# A nanobody on the loops of an antitoxin-family protein

## The covered surface

The target is an MbcA/ParS/Xre antitoxin family protein from Vibrio crassostreae, possibly a single domain of it. The binder is a nanobody, which covers a patch made mostly of loops, rich in asparagine and histidine, with a lysine at one edge and a few greasy helix residues between.

Target sequence: MRDGSTGLPNEADIRSRARHLLTIHKYLRLLYPKNKELLYGWVRMHNNHLGGLTPLDVMMTGDFQRVIALLNKQVQH

Starting nanobody: QVQLVESGGGLVRPGGSLRLSCAASGSISDLLSMGWYRQAPGKQRELVARIDLAGNTNYADSVKGRFTISRDNAKNAVYLQMNSLKPEDTAVYYCNADDGYLDDDDYWGQGTQVTVSS

The predicted pose of the binder on its target:
């Protein structure tokens, strides 16, 4: 738990999640600019590089960086 | 240009299996992504499964654990093994391929009907 000094933990956590989601969307637009169904559906599809989980499953555990790392690796191609 | 030729559709009882095949022909560079979409009457087309050159796969939740996509890069072919079929899997299934060039349209097959019914 945060030390409770300034900035409520919920507010900072919400801002961090929002920043991660914007980053994920940016990668998806780079990868799938022509495929709106995949662009908007990718997070709900089961991915073998996530052990068969969906990106949404992984994000719900808080592990946005695992999803971002997957996308980053694909963009560098 | 690339042409996609689909096969393997048909009529099957609930719980049955079908294997769809799609082969690319024509003037080909390596296809970055191949996959299957489906469209049932009165519904929007949905992505069922895709696979890229590196073997990364994506499956719709509705087919996870029942359908398996695979590809043969030497033949530029993609396959969809469909097990434990349900009436809600009834649709026209379309093969799709993306060559990776941003200014090119995707390639689409003509579709093959899959009907799951008693």
């Amino acid at each position: 738990m945060r030390d409770g000094s300034t900035g409520l933990p919920n507010e900072a956590d919400i801002r961090s999640r929002a920043r991660h989601l914007l980053t994920i969307h940016k990668y998806l637009r780079l990868l799938y600019p022509k495929n709106k169904e995949l662009l908007y559906g990718w997070v709900r599809m089961h991915n073998n590089h996530l052990g068969g989980l969906t990106p949404l499953d992984v994000m719900m555990t808080g592990d946005f960086q695992r999803v971002i790392a997957l996308l980053n690796k694909q963009v560098q191609h | 240009q690339v042409q996609l030729v689909e096969s393997g559709g048909g009529l099957v009882r609930p719980g049955g299996s079908l294997r769809l095949s799609c082969a690319a022909s024509g003037s080909i560079s390596d296809l970055l992504s191949m996959g299957w979409y489906r469209q049932a009457p009165g519904k929007q087309r949905e992505l069922v499964a895709r696979i890229d050159l590196a073997g990364n796969t994506n499956y719709a939740d509705s087919v996870k654990g029942r359908f398996t996509i695979s590809r043969d890069n030497a033949k530029n072919a993609v396959y969809l093994q469909m097990n434990s079929l349900k009436p809600e899997d009834t649709a026209v299934y379309y093969c799709n391929a993306d060559d990776g060039y941003l200014d090119d349209d995707d390639y689409w097959g003509q579709g093959t009907q899959v009907t799951v019914s008693s």

Residues are numbered sequentially along each chain as shown, not by an antibody scheme. Both the structures and the effects below are computed from modelled interfaces; none is measured in the laboratory.

On the target, the patch has three parts. One loop carries Y32, P33, K34 and N35. The helix after it offers E37, L38 and W42. A second loop, from M45 through H46, N47, N48 and H49 to G52, is mostly polar, and Q74 and H77 lie beside it near the end of the chain.

The nanobody's CDR2 lies along the second loop. Its N56 hydrogen-bonds to target N47, N48, H49 and Q74, T57 bonds to N48 through both backbone and side chain, and Y59 pairs backbone to backbone with H46. Nearby, R50 rests against L38 and N58 against M45. CDR3 handles the lysine edge: binder D98 and D106 form salt bridges with K34, and L102 touches P33. From the framework, Y37 bonds to N35, L47 covers E37, L38 and M45, and D61 and K64 meet H46.

## CDR2 along the asparagine loop

The first round tests R50M, at the start of CDR2, and the predicted effect is negative. In the starting design R50 lies against target L38. With methionine there, the model no longer settles on a reliable arrangement, so no new contact can be read. Arginine's positive charge and polar end may matter here beyond its greasy stem, though this round alone cannot show it. R50 stays.

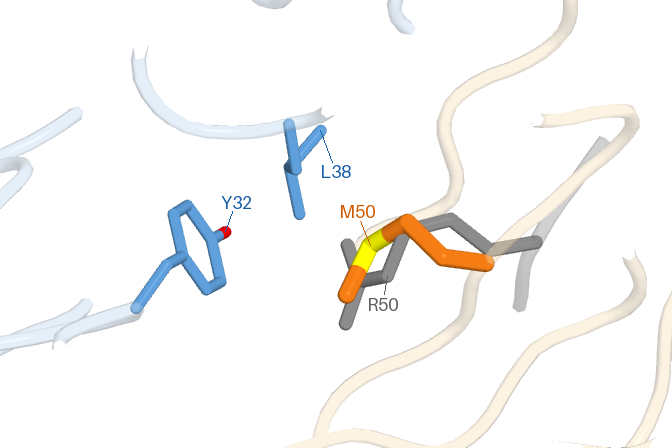
Close-up of R50M, with the old side chain in gray, the new one in orange and target residues Y32 and L38 in blue. Dashes in these pictures mark polar contacts in a single prediction; the discussion ignores those that don't recur across predictions.

The next round tries N56A, in the middle of CDR2, and the predicted effect is strongly negative. N56 is the most connected residue of the loop, bonding to N47, N48, H49 and Q74 on the target and resting against H49. Alanine's small, nonpolar side chain cannot hydrogen-bond, which probably explains much of the loss; the modelled complex becomes too uncertain to describe. N56 stays.

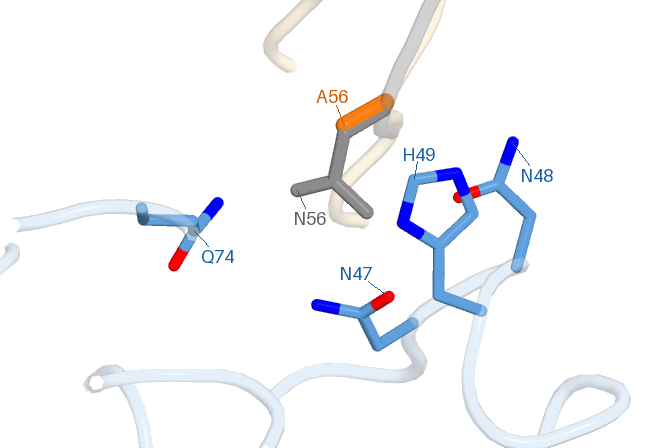
Close-up of N56A, the variant laid onto the earlier design's pose, with target residues N47, N48, H49 and Q74.

At the far end of CDR2, the mutation Y59M has a strongly positive predicted effect. The backbone pairing with target H46 is the same before and after, and neither side chain has a listed contact of its own. The one recorded difference is a loss, as binder L47 no longer touches E37. The contacts therefore do not explain the gain. M59 is carried forward, and this design becomes the incumbent.

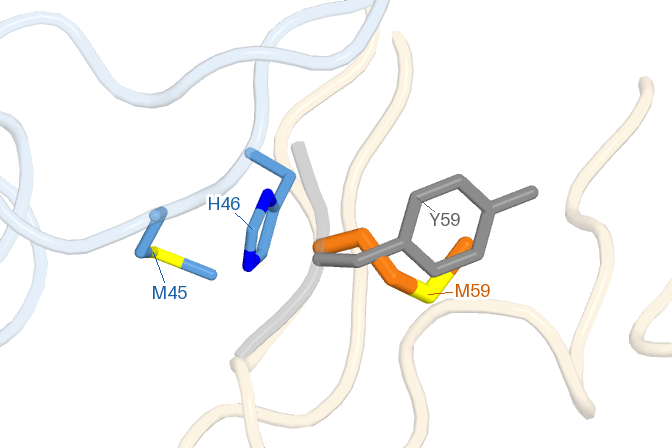
Close-up of Y59M, with target residues M45 and H46.

## CDR3 at the lysine edge

In CDR3, Y101K is tested on the M59 design, and the predicted effect is positive. Residue 101 reaches target K34 through its backbone, and that hydrogen bond survives the change. The new lysine side chain touches nothing on the target. Since it sits in a stretch of CDR3 crowded with aspartates, it may help by offsetting their negative charge within the binder, but the contacts cannot confirm this. The incumbent now carries M59 and K101.

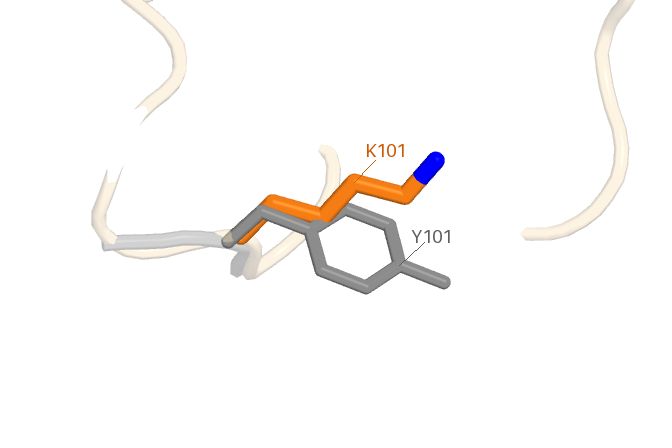
Close-up of Y101K, where no target residue is close enough to be drawn.

## The middle of CDR2

Back in CDR2, N56H+N58W is a double mutation, and its predicted effect is strongly negative. H56 keeps contact with target H49 and adds L70 and Q74, with a hydrogen bond to Q74, but the bonds to N47, N48 and H49 go. W58 spreads over L38, W42, M45, N47 and P55 and bonds to Y32. Elsewhere, R50 trades L38 for N35, and the salt bridge between D106 and K34 breaks. More contact with the target is not a better interface here, perhaps because the bulky tryptophan displaces its neighbors. The two changes cannot be separated, and neither is kept.

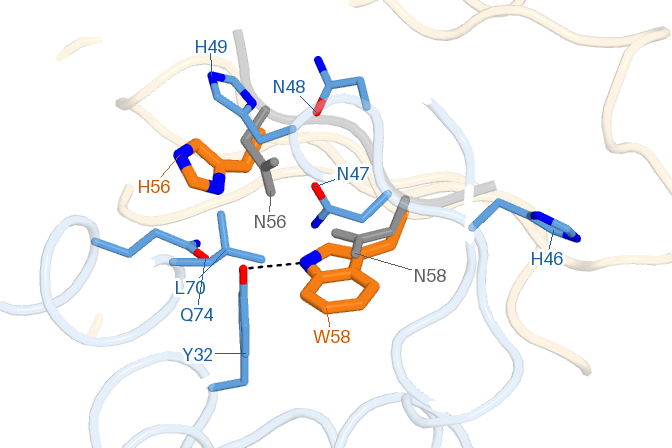
Close-up of N56H+N58W, with target residues Y32, H46, N47, N48, H49, L70 and Q74.

N56G then tests the same position alone, and the predicted effect is negative. Where asparagine holds N47, N48, H49 and Q74, glycine only grazes N48 and H49. With no side chain, it has nothing to replace the lost hydrogen bonds, which is the likely reason for the drop. The incumbent keeps N56.

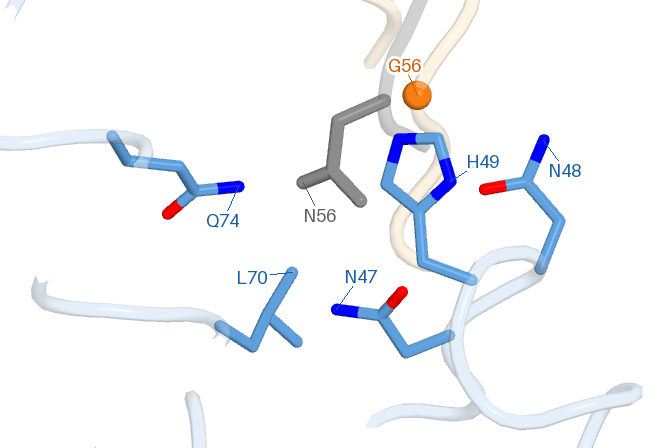
Close-up of N56G, with target residues N47, N48, H49, L70 and Q74.

One residue along, T57H has a strongly negative predicted effect. Threonine is bound to target N48 through its backbone and its side chain. With histidine the model loses confidence in how the two proteins meet, so the fate of those bonds is unknown. A likely reason is that the larger ring is hard to fit so close to the target. T57 remains.

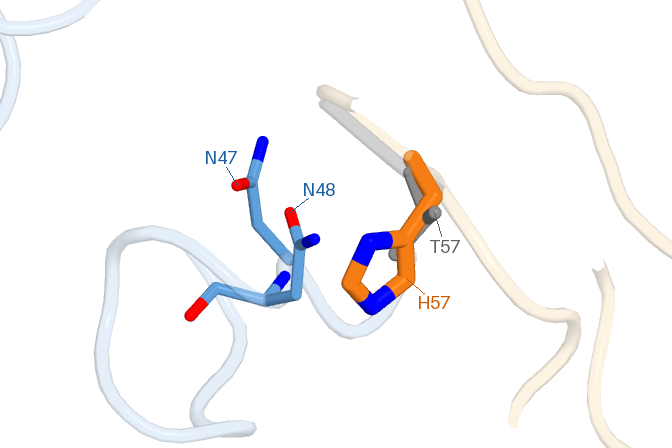
Close-up of T57H, the variant laid onto the earlier design's pose, with target residues N47 and N48.

R50M returns, now on the incumbent with M59 and K101, and the predicted effect is strongly negative. In this design R50 hydrogen-bonds to target Y32 and touches both Y32 and L38. Methionine keeps only L38. New bonds appear elsewhere, from D52 to Q74 and from N58 to W42 and N47, while N56 loses its bond to N48. Methionine's uncharged side chain cannot replace arginine's hydrogen bond to Y32, a plausible cause of the loss. R50 stays.

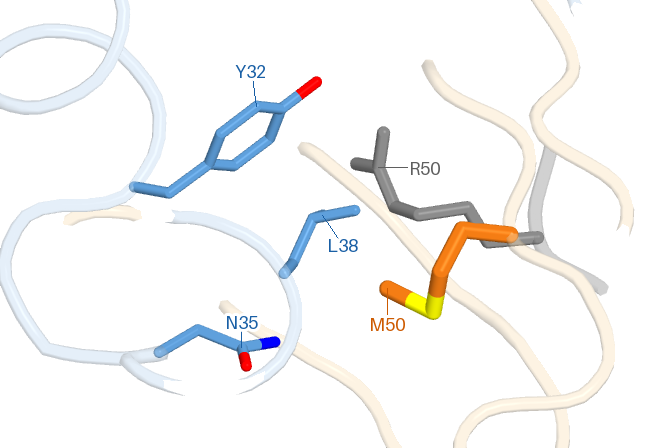
Close-up of R50M, with target residues Y32, N35 and L38.

The pair L53V+N56G comes next, and the predicted effect is negative. Position 53 has no steady contact with the target as leucine or as valine. At 56, glycine again leaves only a faint touch on N48 and H49 in place of asparagine's bonds. Glycine alone has already proved unfavorable, so it probably accounts for much of this result, while the share of valine stays open. Neither is adopted.

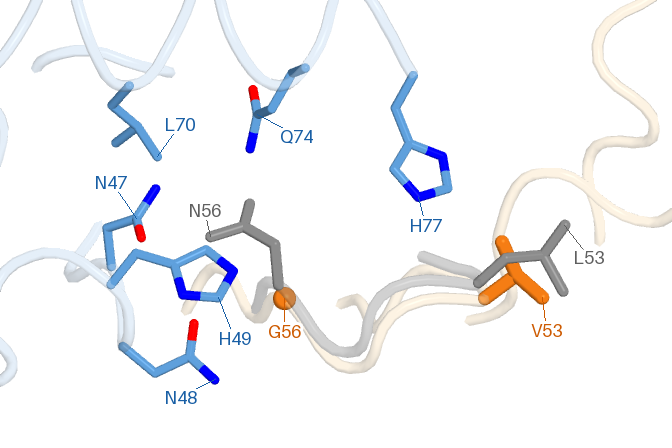
Close-up of L53V+N56G, with target residues N47, N48, H49, L70, Q74 and H77.

## Positions 54, 55 and 59

A54V+M59Y puts tyrosine back at 59 alongside a new valine, and the predicted effect is strongly negative. V54, like A54, has no steady contact with the target. Y59 keeps the backbone pairing with H46, and K64 gains a touch on G52. The reverse swap, tyrosine to methionine, was strongly favorable alone, so the returning tyrosine is a likely contributor, but valine's part is not isolated. The incumbent is unchanged.

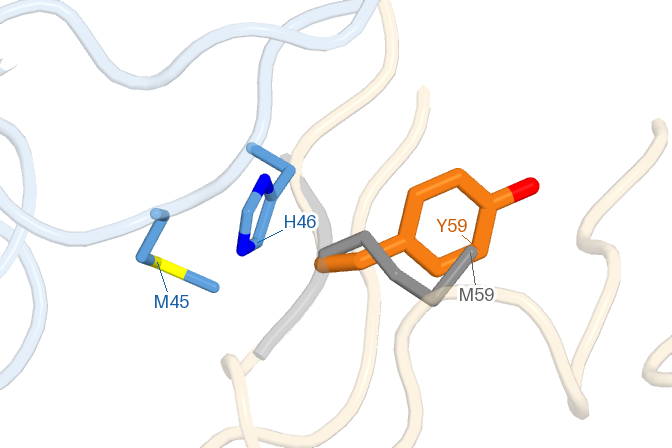
Close-up of M59Y from the A54V+M59Y design, with target residues M45 and H46.

G55D+M59Y pairs the same tyrosine with an aspartate, and the predicted effect is again strongly negative. The backbone of residue 55 still bonds to target N48, the pairing of 59 with H46 holds, and K64 again gains G52. The contacts show no damage that would explain the drop. Tyrosine is again the likelier suspect, and aspartate's own effect remains unknown. M59 and G55 stay.

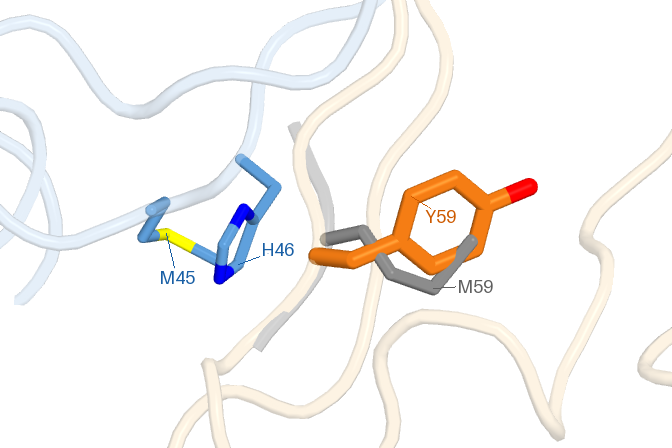
Close-up of M59Y from the G55D+M59Y design, with target residues M45 and H46.

M59W places a large aromatic at the same spot, and the predicted effect is positive. The backbone pairing with H46 persists, and the side chain, which had no listed contact as methionine, now lies against H46, N47, N48 and G52. Tryptophan's broad aromatic surface probably earns the gain by covering this part of the loop. W59 joins K101 in the incumbent.

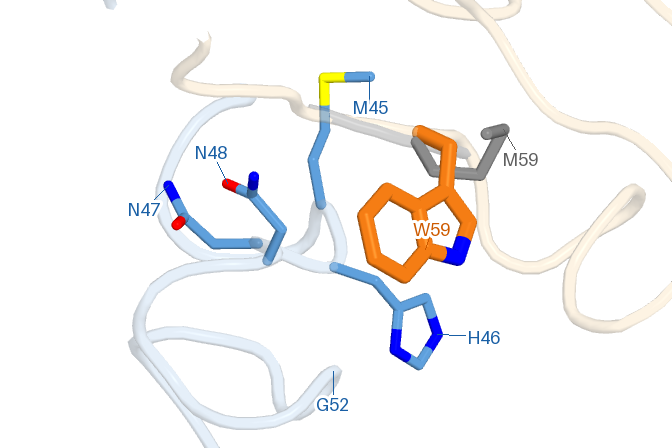
Close-up of M59W, with target residues M45, H46, N47, N48 and G52.

With G55F the predicted effect is neutral, about level with the incumbent. Residue 55 bonds to N48 through its backbone, and that bond is unchanged. The phenylalanine ring finds no partner on the target, which fits the lack of movement. G55 is retained.

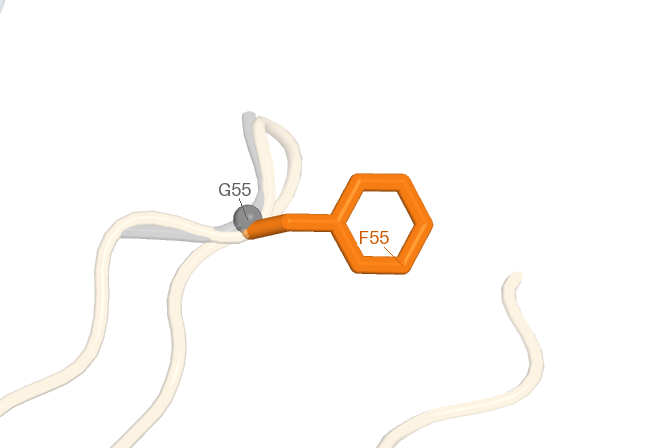
Close-up of G55F, where no target residue is close enough to be drawn.

A54H+T57I changes two CDR2 positions together, and the predicted effect is positive. In the incumbent A54 already touches target H77, and H54 does the same. I57 gives up the side-chain hydrogen bond to N48 but keeps the backbone bonds and the contact with that residue. R50 loses its touch on Y32. The listed contacts thus shrink slightly, and they do not explain the gain. Nor can it be assigned to either mutation. Both are carried forward, with W59 and K101.

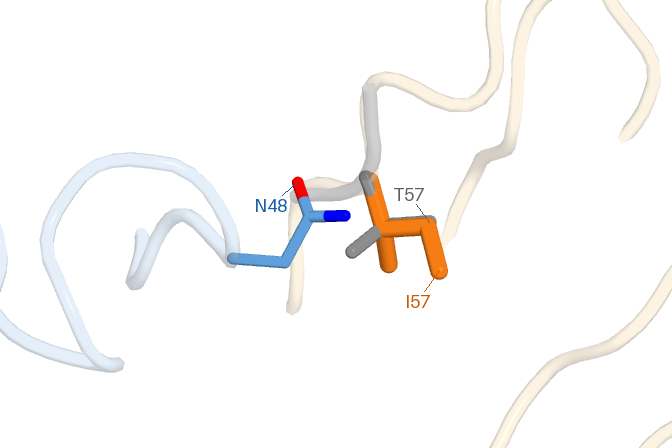
Close-up of T57I from the A54H+T57I design, with target residue N48.

G55R leaves the prediction about where it was, a neutral effect. The backbone bond to N48 stays, the long charged side chain reaches no target residue, and L102 gains a backbone bond to K34 that does not shift the result. The incumbent keeps glycine.

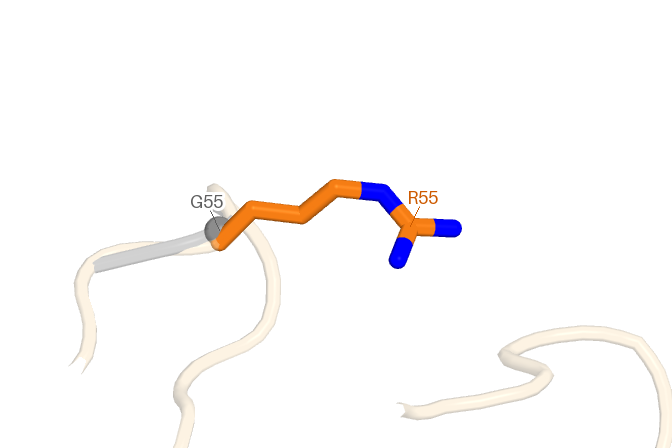
Close-up of G55R, where no target residue is close enough to be drawn.

## N56 and its neighbors

N56S+D106N changes CDR2 and CDR3 at once, and the predicted effect is negative. In this incumbent N56 bonds to target N47 and rests against H49; S56 bonds to Q74 instead and loses both. D106 has only a marginal contact with K34, and N106 is no closer. R50 regains Y32, without rescuing the design. Serine's shorter side chain may be the weaker fit, but the pair is not separated. Both original residues stay.

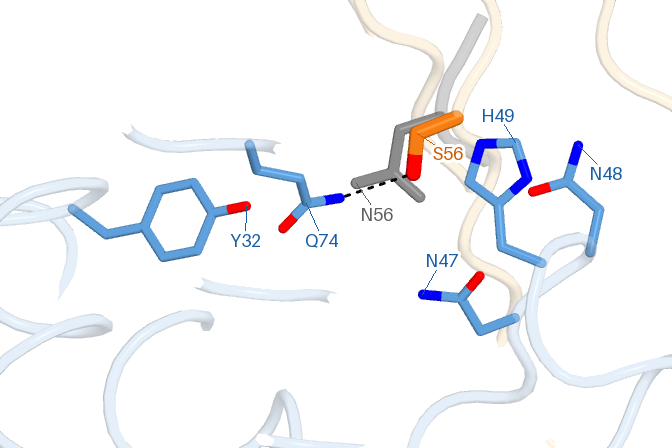
Close-up of N56S from the N56S+D106N design, with target residues Y32, N47, N48, H49 and Q74.

W59Y tests tyrosine at 59 by itself, and the predicted effect is negative. The backbone pairing with H46 is intact, but the contacts with H46, N47, N48 and G52 made by the tryptophan side chain all vanish. Their loss is the probable cause, since the smaller, more polar ring does not replace them. W59 stays.

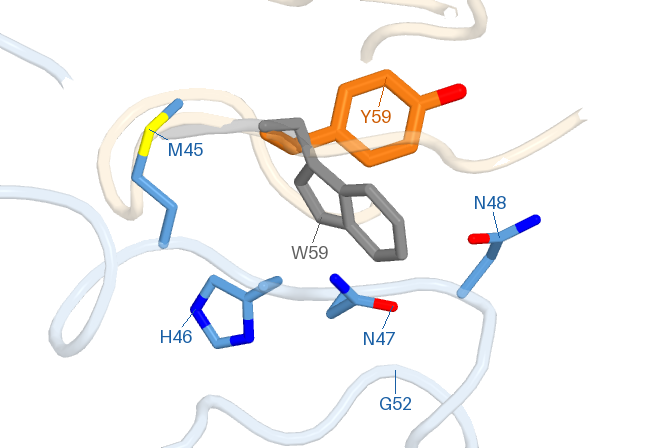
Close-up of W59Y, with target residues M45, H46, N47, N48 and G52.

For G55N the predicted effect is neutral. The backbone bond to N48 remains and extends to H49, yet the design ends about level with the incumbent. G55 stays.

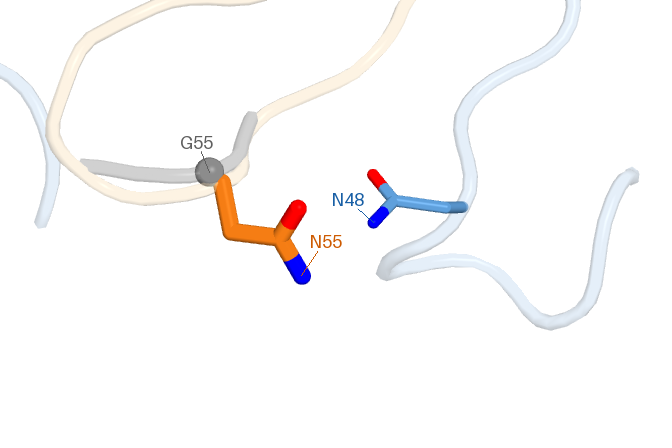
Close-up of G55N, with target residue N48.

The best design overall is therefore the one carrying A54H, T57I, Y59W and Y101K, predicted to be far better than the start.

Final nanobody: QVQLVESGGGLVRPGGSLRLSCAASGSISDLLSMGWYRQAPGKQRELVARIDLHGNINWADSVKGRFTISRDNAKNAVYLQMNSLKPEDTAVYYCNADDGKLDDDDYWGQGTQVTVSS

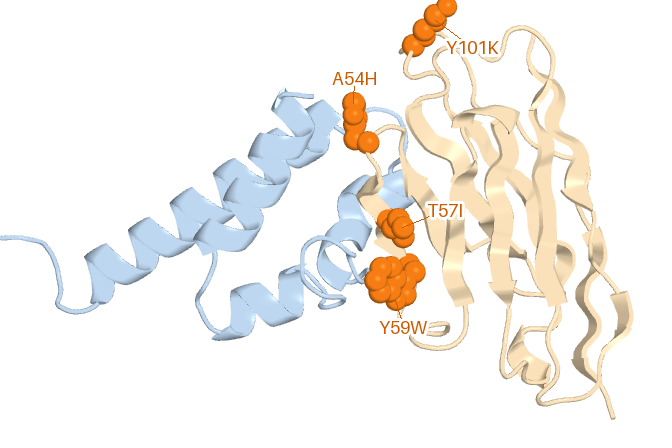
The whole final complex, with the target in pale blue, the binder in pale orange and the side chains that differ from the start as orange spheres.

## What this target wants from a binder

The predictions favor a CDR2 that lies along the loop from H46 to H49 and matches its polar character. Position 56 wants asparagine: alanine and glycine both fall short alone, and serine and histidine do so in pairs that leave their own share uncertain. Position 59 wants a broad aromatic surface against H46, N47, N48 and G52. Tryptophan is best there, methionine next and tyrosine weakest, so being aromatic is not enough.

Position 50 wants arginine, near L38 and at times Y32; methionine fails in both backgrounds. At 57, isoleucine is acceptable beside H54, while histidine is best avoided. The benefit of H54 and I57 belongs to the pair until each is tested alone. Position 55 works through its backbone and tolerates phenylalanine, arginine or asparagine without gain.

At the lysine edge, D98 supplies the charge that suits K34, and lysine at 101 is favored over tyrosine for reasons the contacts leave open. The broader caution is that added contacts do not guarantee a better prediction: the histidine and tryptophan pair at 56 and 58 gains several and still loses badly.